User: The target is a Streptomyces carrier domain-containing protein: MTREAVLAELEIRVRTVLGTRVGPELARDLPADARFDEIGIDSLDVVLVLAELEQRDAANTLTGKDLREAADCIDSLVRHLAERHG

The starting design is an antibody Fv: VH: QVQLVQSGAEVKKPGSSVKVSCKASGGSFSRYAISWVRQAPGQGLEWMGGIISIVGFTNYAQKFQGRVTITADESTSTAYMELSSLRSEDTAVYYCARTTEFKPGGVSRTHGAFGIWGQGTTVTVSS VL: QSALTQPASVSASPGQSITISCTGTSSDVALLNRISWYQQHPGKAPKLLIFDVSKRPSGVSHRFSGSKSGNTASLTISGLQAEDEADYYCSSYDVLNPAVFGTGTKVTVL

This is the structural model for those sequences.
């Protein structure tokens, strides 16, 4: 599977899980480079999206660095997940 | 219906440590941010740090970095705040607080506002 | 280092309206996007009144309203009542950054 195909599949998954937190319409329509903090998406909802997508828990923690790199926009979430999943 | 119940008042000597507990009942714990906020007598609210236990994420105010440790026990739905190297200026009421949800248009969203507070724990540091 | 400055005190008579300001530094304008407001009576824990600048949690009176303009957020209490006498704090919290509480405002009902 090409890197482009992996990123496209991950974006669909990210938008699906994000939609359970912020509504499916916003998650579908939001530009992938739109910054969450500028459009009012709560960073705690983004953390919960990451926890679901990566199945994180107290034994497999997220660091502040991970969150700052991943929690900016849909594209940053997708890139973060691609790096962790290969 | 969700309650945060904190441990009882403590009297401590300078140089010692205190560990305050905050037990959540009647609702979920791990998917929310739990913060610790203190208030010295006659003073304002001061954020110390917080934890999101489902992802093991903690952060601390720079003022308390190195003296405060915040932990959680998911099996008992209890958060803890431990403050070391106590001084008289650490005399305060210590609150735990949890973020809350609201449902705009039926979608459950979590927000960084603290809608649920513990009753407070008075810590007195005196020689 | 972020700071939120409030007037130390505000007073008015029953039935009047008051506004409490919450001002960040010019570099912290984004800090005001997530402003919440808390009421605290003596000896009690704080109570959330307003989140996301202007939204009220269920059960909070419509007499409380919030807004922002530029680098200042505001809490307005209309139809002031005796039980509104309390301390009021603005706050900004984003999971990735340390939370900030404002300096606090004592409201006195005359």
């Amino acid at each position: 599977m090409t890197r482009e195909a992996v990123l496209a599949e991950l974006e669909i998954r990210v938008r699906t899980v994000l939609g359970t937190r912020v509504g499916p319409e916003l998650a579908r329509d939001l530009p992938a480079d739109a910054r969450f903090d500028e459009i009012g998406i709560d960073s705690l909802d983004v953390v919960l999206v990451l926890a679901e997508l990566e199945q994180r828990d107290a034994a497999n923690t997220l660091t502040g660095k991970d969150l700052r790199e991943a929690a900016d926009c849909i594209d940053s979430l997708v890139r973060h997940l691609a790096e962790r999943h290969g | 219906q969700v309650q945060l119940v904190q441990s009882g008042a403590e009297v401590k000597k300078p140089g010692s440590s205190v560990k305050v507990s905050c037990k959540a009942s009647g609702g979920s714990f791990s998917r929310y941010a739990i913060s610790w906020v203190r208030q010295a007598p006659g003073q304002g609210l001061e954020w110390m740090g917080g934890i999101i236990s489902i992802v093991g994420f903690t952060n601390y105010a720079q003022k308390f970095q190195g003296r405060v440790t915040i932990t959680a026990d998911e099996s008992t739905s209890t958060a803890y705040m431990e403050l070391s190297s106590l001084r008289s200026e650490d005399t305060a009421v210590y609150y735990c607080a949890r973020t809350t949800e609201f449902k705009p248009g039926g979608v459950s969203r979590t927000h960084g506002a603290f809608g649920i507070w513990g009753q407070g724990t008075t810590v007195t540091v005196s020689s | 280092q972020s700071a939120l400055t409030q007037p130390a005190s505000v007073s008015a008579s029953p039935g009047q309206s008051i506004t409490i300001s919450c001002t960040g530094t010019s570099s912290d304008v984004a800090l005001l996007n997530r402003i919440s407001w808390y009421q605290q009576h003596p000896g009690k824990a704080p109570k959330l009144l307003i989140f996301d600048v202007s939204k009220r949690p269920s059960g909070v009176s419509h007499r409380f309203s919030g807004s922002k303009s530029g680098n200042t957020a505001s809490l307005t209490i209309s139809g002031l009542q005796a039980e509104d006498e309390a301390d009021y704090y603005c706050s900004s919290y984003d999971v990735l950054n340390p939370a900030v509480f404002g300096t606090g405002t004592k409201v006195t009902v005359l």

How does it sit?

Reply: Heavy-chain CDR-H2 lies against target L44, V47 and the L62 to L67 stretch. CDR-H3 hydrogen-bonds to target R21, G40, D42 and D45, while light-chain CDR-L3 meets S43, L44 and L67. All structures and binding changes here are predictions, not measurements. Numbering is sequential along each chain, and residues without a chain label are the target's.

User: What do heavy-chain I52S and S108T do?

Reply: The isoleucine rests on L44 and V47, and the serine grazes T20 and R21. This step is computed to be strongly unfavorable. No reliable pose emerges, so lost hydrophobic packing is only a plausible cause.

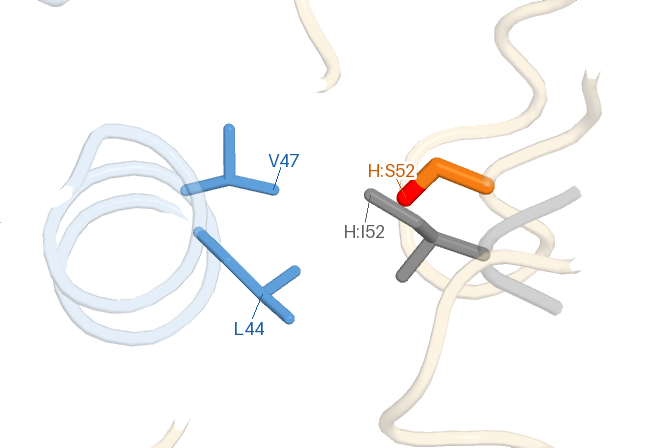
Heavy-chain I52S beside target L44 and V47, with the old side chain gray, the new one orange and target residues blue. These views use one predicted model apiece and draw its polar contacts as dashes; the text follows the consensus of the predictions, so the two can differ.

User: And light-chain R34N with L96I?

Reply: The arginine skims G40 and D42, and the leucine contacts L67. The result is a poorer predicted binder. Isoleucine adds S43 contact, but neighboring hydrogen bonds to S43 rearrange or vanish, which may be the cost.

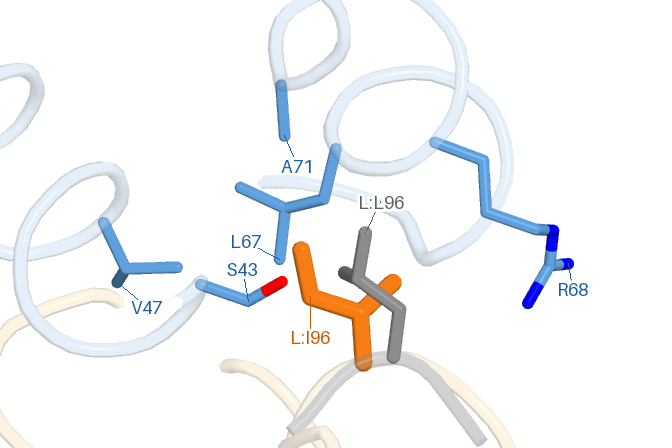
Light-chain L96I near target S43 and L67.

User: What about heavy-chain I52M alone?

Reply: The isoleucine covers L44 and V47, and replacing it leaves predicted binding about level. Methionine keeps both and reaches L48, while the loop loses L62. Another sizable hydrophobic residue apparently serves.

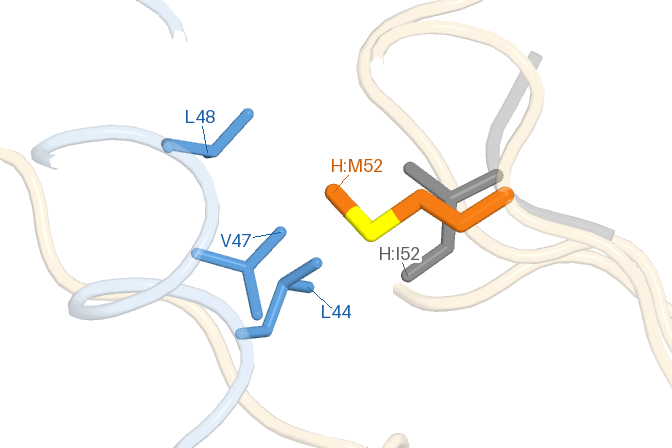
Heavy-chain I52M with target L44, V47 and L48.

User: How do heavy-chain F57P and light-chain R34F fare?

Reply: The original phenylalanine lies against T63, G64 and L67, and the arginine brushes G40 and D42. The pair is computed to be unfavorable. The new phenylalanine covers G40 through D42, but proline makes no lasting contact and may distort its loop.

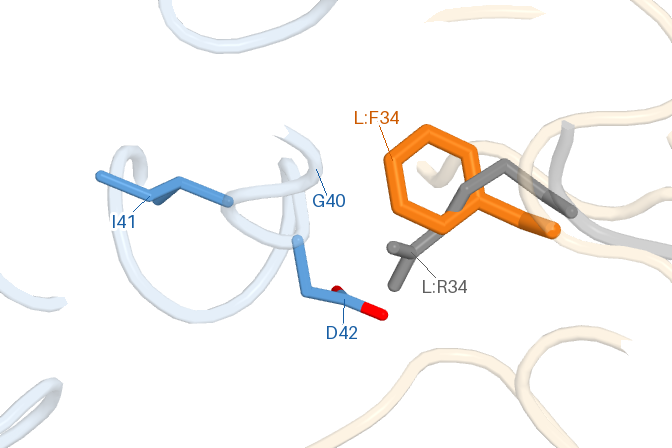
Light-chain R34F beside target G40, I41 and D42.

User: And heavy-chain V55M with light-chain D94A?

Reply: Valine has packing and a backbone hydrogen bond with L62, while aspartate hydrogen-bonds to S43. This variant is a poorer predicted binder. Methionine finds V47, L50, A51, R56 and L67, but losing the L62 and S43 bonds may outweigh that.

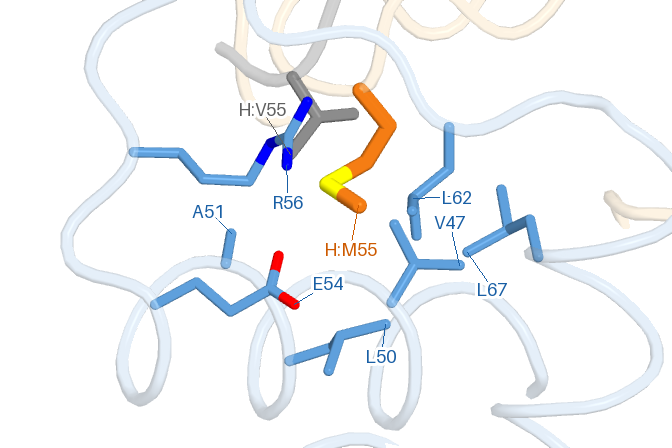
Heavy-chain V55M among target V47, L50, A51 and L62.

User: What follows from heavy-chain F57M and light-chain V95S?

Reply: Phenylalanine touches T63, G64 and L67, while valine contacts L44 and bonds through its backbone to S43. The step is computed to be roughly neutral. Methionine keeps only G64, but serine adds hydrogen bonds to D42, perhaps compensating.

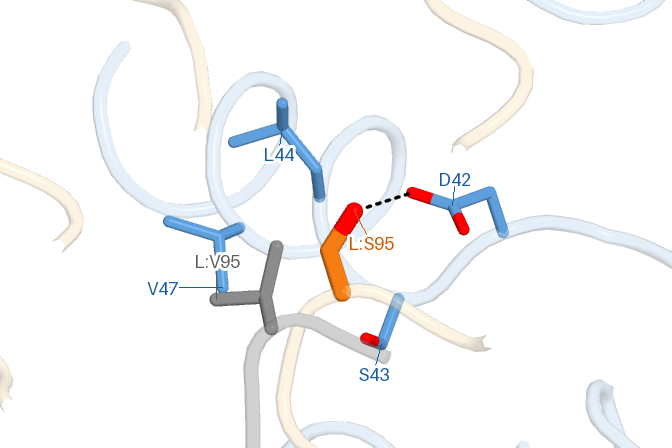
Light-chain V95S near target D42, S43 and L44.

User: And light-chain L96R?

Reply: The leucine leans on L67. Predicted binding hardly moves. Arginine retains that contact and forms salt bridges with D37 and D72, whose benefit may be offset by stripping water from the charges.

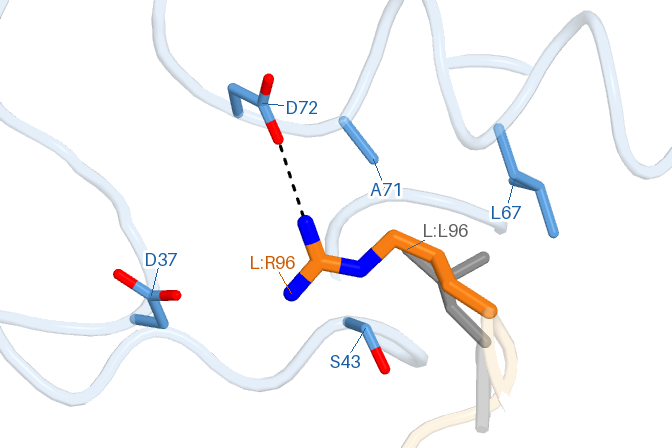
Light-chain L96R with target D37, L67 and D72.

User: What does heavy-chain I54H do?

Reply: The isoleucine only grazes L48 and R56 through A58. This substitution is computed to be about neutral, so the starting design remains the parent. Histidine gains a backbone hydrogen bond with A58 as heavy-chain V55 loses its bond with L62, possibly an even trade.

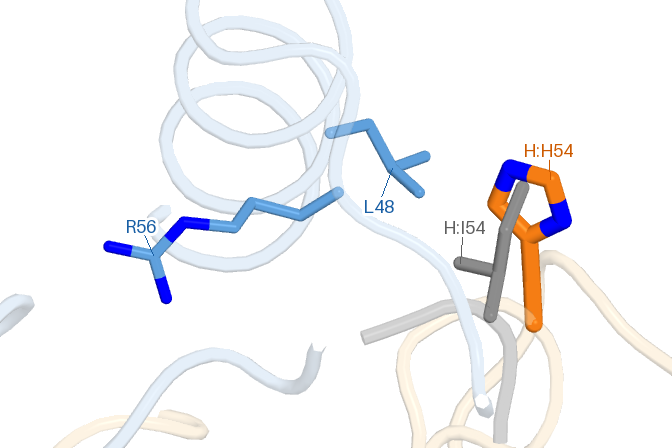
Heavy-chain I54H near target L48 and R56.

User: And heavy-chain T110S?

Reply: Threonine contacts L44 and hydrogen-bonds to R21 and, through its backbone, D45. The variant is a better predicted binder and becomes the parent. Serine holds no consistent contact, so local interactions don't explain the gain. The binder may settle differently: light-chain L96 gains V47 and R68, while heavy-chain V55 releases L62.

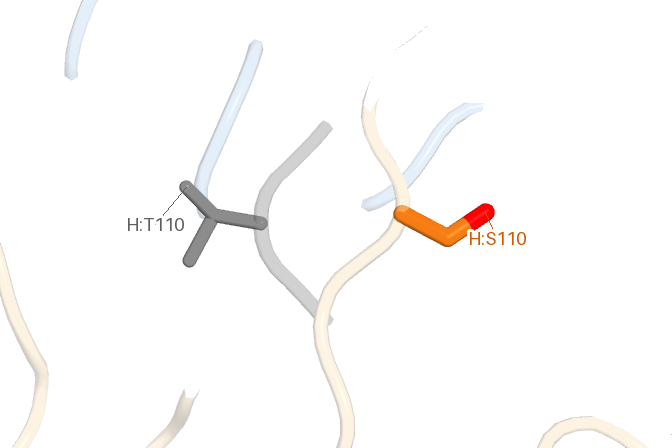
Heavy-chain T110S, with the old binder overlaid on the new pose.

User: How about heavy-chain R31N with F57V?

Reply: In this parent, arginine touches L48 and sits near the likewise positive R21, while phenylalanine contacts G64 and L67. The pair is computed to be favorable, and both carry forward. Asparagine keeps L48, valine meets T63 and L67, and CDR-H3 gains V22 and G23. Relieving charge repulsion plausibly helps, though neither substitution is isolated.

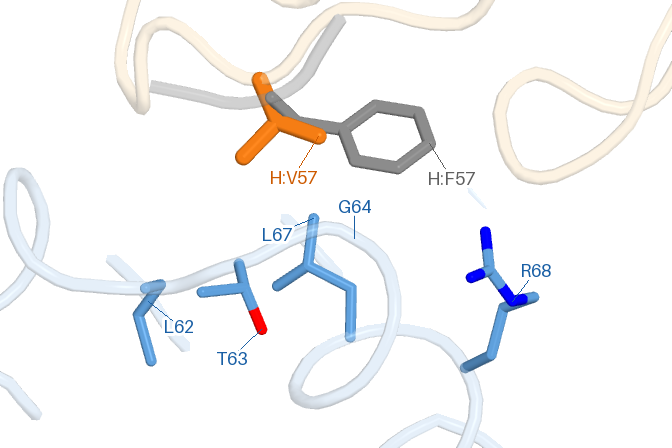
Heavy-chain F57V beside target T63, G64 and L67.

User: What about heavy-chain S110F and light-chain D94T?

Reply: The serine now touches L44 and hydrogen-bonds to D45, and the aspartate bonds to S43. This is a far poorer predicted binder. Phenylalanine reaches L48, but both positions now hydrogen-bond only through their backbones, suggesting that the lost side-chain bonds matter.

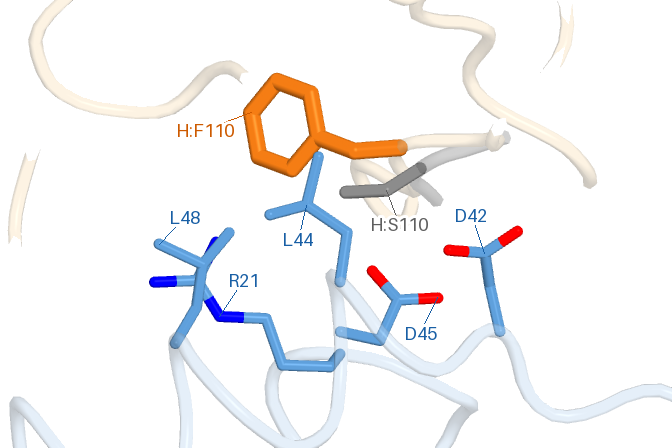
Heavy-chain S110F with target L44, D45 and L48.

User: And heavy-chain N31R with R109Q?

Reply: Asparagine rests on L48, while the existing arginine contacts V22 and bonds to the G40 backbone. The step is computed to be unfavorable. Glutamine bonds to the R21 backbone instead, and the loop leaves V22 and G23. That loss, or renewed repulsion between heavy-chain R31 and target R21, could be responsible.

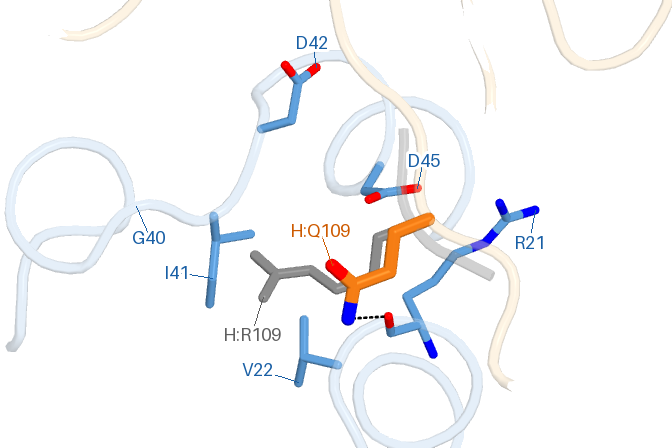
Heavy-chain R109Q near target R21, V22 and G40.

User: What do heavy-chain N31D and I54V give?

Reply: Asparagine contacts L48, and isoleucine lightly brushes L48, A51 and N60. Together the substitutions are computed to be strongly unfavorable. Aspartate forms a salt bridge with R21 and valine meets A51, neither of which explains the drop. Heavy-chain S110 loses its side-chain bond to D45, a possible indirect cost.

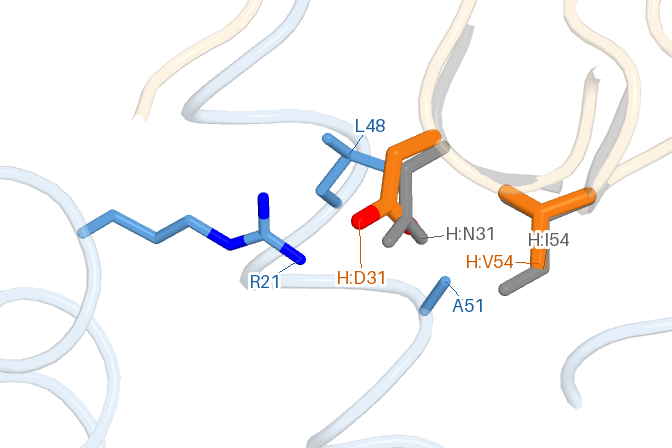
Heavy-chain N31D and I54V with target R21, L48 and A51.

User: And heavy-chain S108L with S110T?

Reply: The first serine skims R21, and the second contacts L44 and bonds to D45. A poorer predicted binder results. Leucine remains peripheral and threonine keeps both partners, so the contacts offer no clear reason, though the direction agrees with the earlier preference for serine over threonine.

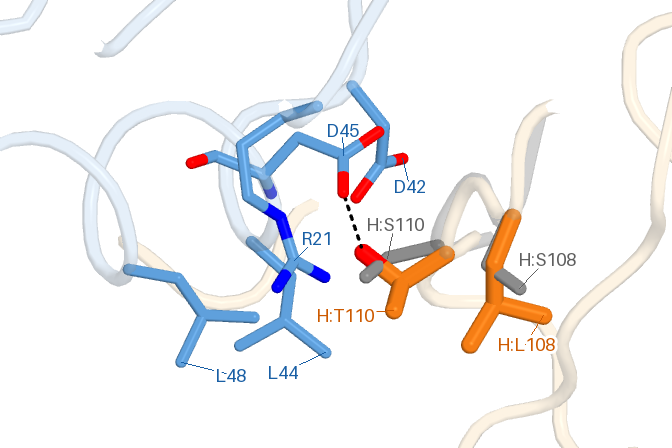
Heavy-chain S110T and S108L near target R21, L44 and D45.

User: How do heavy-chain H111S and G112S fare?

Reply: Histidine scarcely reaches D42, while glycine bonds to it through the backbone. This step is computed to be favorable and supplies the new parent. Heavy-chain S111 stays marginal, whereas heavy-chain S112 keeps the backbone bond and adds a side-chain one to D42. A small hydroxyl donor suits a carboxylate and may explain the gain, although both substitutions could contribute.

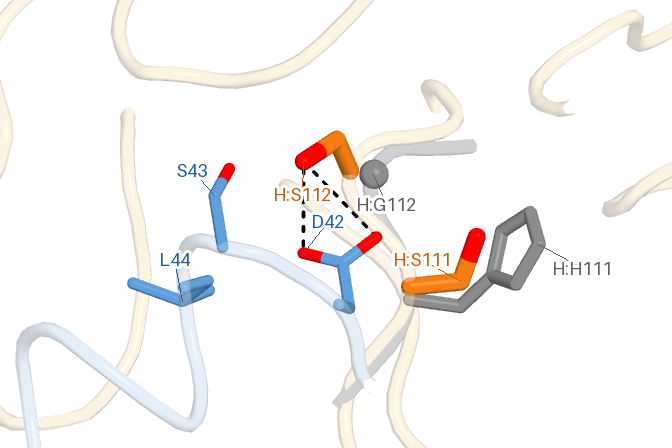
Heavy-chain G112S and H111S beside target D42, S43 and L44.

User: What about heavy-chain A33M with light-chain D94L?

Reply: Alanine grazes L44, and aspartate hydrogen-bonds to S43. The variant is a much poorer predicted binder. Methionine gains little against L44, and leucine's side chain cannot hydrogen-bond to S43, a likely contributor.

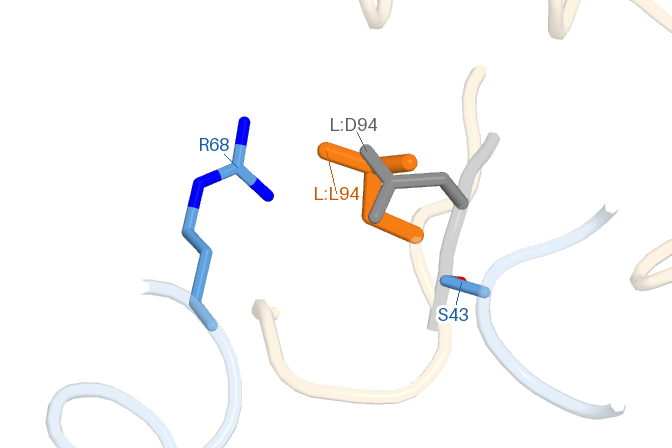
Light-chain D94L near target S43 and R68.

User: And heavy-chain N31R with S111H?

Reply: Asparagine lies on L48, and serine just reaches D42. These reversions are computed to be strongly unfavorable. Histidine engages D42, L44 and D45, but heavy-chain T99 and S110 lose L44, and heavy-chain R109 loses G40. Histidine may crowd its neighbors, while the restored arginine again faces R21.

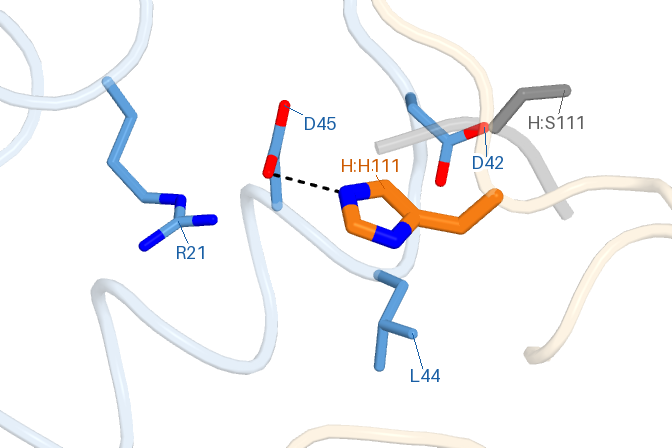
Heavy-chain S111H with target D42, L44 and D45.

User: Which design is best overall?

Reply: The parent carrying heavy-chain R31N, F57V, T110S, H111S and G112S is a far better predicted binder than the start, with a confidently modelled interface: VH: QVQLVQSGAEVKKPGSSVKVSCKASGGSFSNYAISWVRQAPGQGLEWMGGIISIVGVTNYAQKFQGRVTITADESTSTAYMELSSLRSEDTAVYYCARTTEFKPGGVSRSSSAFGIWGQGTTVTVSS VL: QSALTQPASVSASPGQSITISCTGTSSDVALLNRISWYQQHPGKAPKLLIFDVSKRPSGVSHRFSGSKSGNTASLTISGLQAEDEADYYCSSYDVLNPAVFGTGTKVTVL

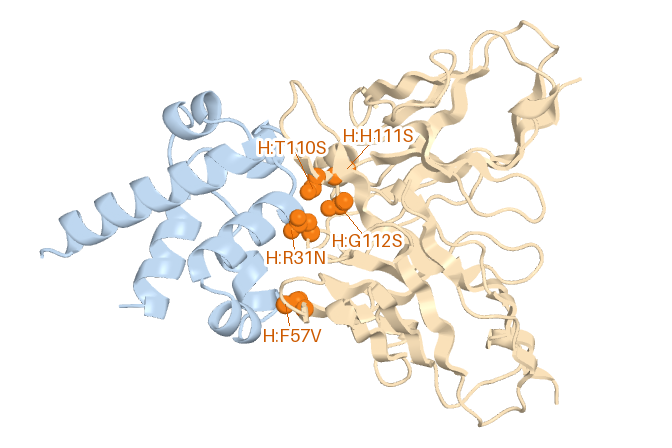
The whole final complex, with the target pale blue, the binder pale orange and side chains that differ from the start as orange spheres.

User: What does this target want from a binder?

Reply: The predictions favor small hydroxyl side chains facing the acidic patch, with heavy-chain S110 at D45 and heavy-chain S112 at D42. They also favor keeping heavy-chain R109 bonded to G40, light-chain D94 bonded to S43, and neutral heavy-chain N31 against L48.

The hydrophobic surface of L44, V47, L48, A51 and L67 is best matched in these models by aliphatic side chains at heavy-chain 52, 54, 55 and 57 and light-chain 95 and 96, helped by heavy-chain T99.

The predictions disfavor variants with either charge at heavy-chain 31, serine at heavy-chain 52, proline at heavy-chain 57, more bulk at heavy-chain 110 or 111, or a replacement for light-chain D94. Most of that evidence comes from paired substitutions, so individual blame is tentative. Extra contacts, even salt bridges, do not by themselves make a better predicted binder.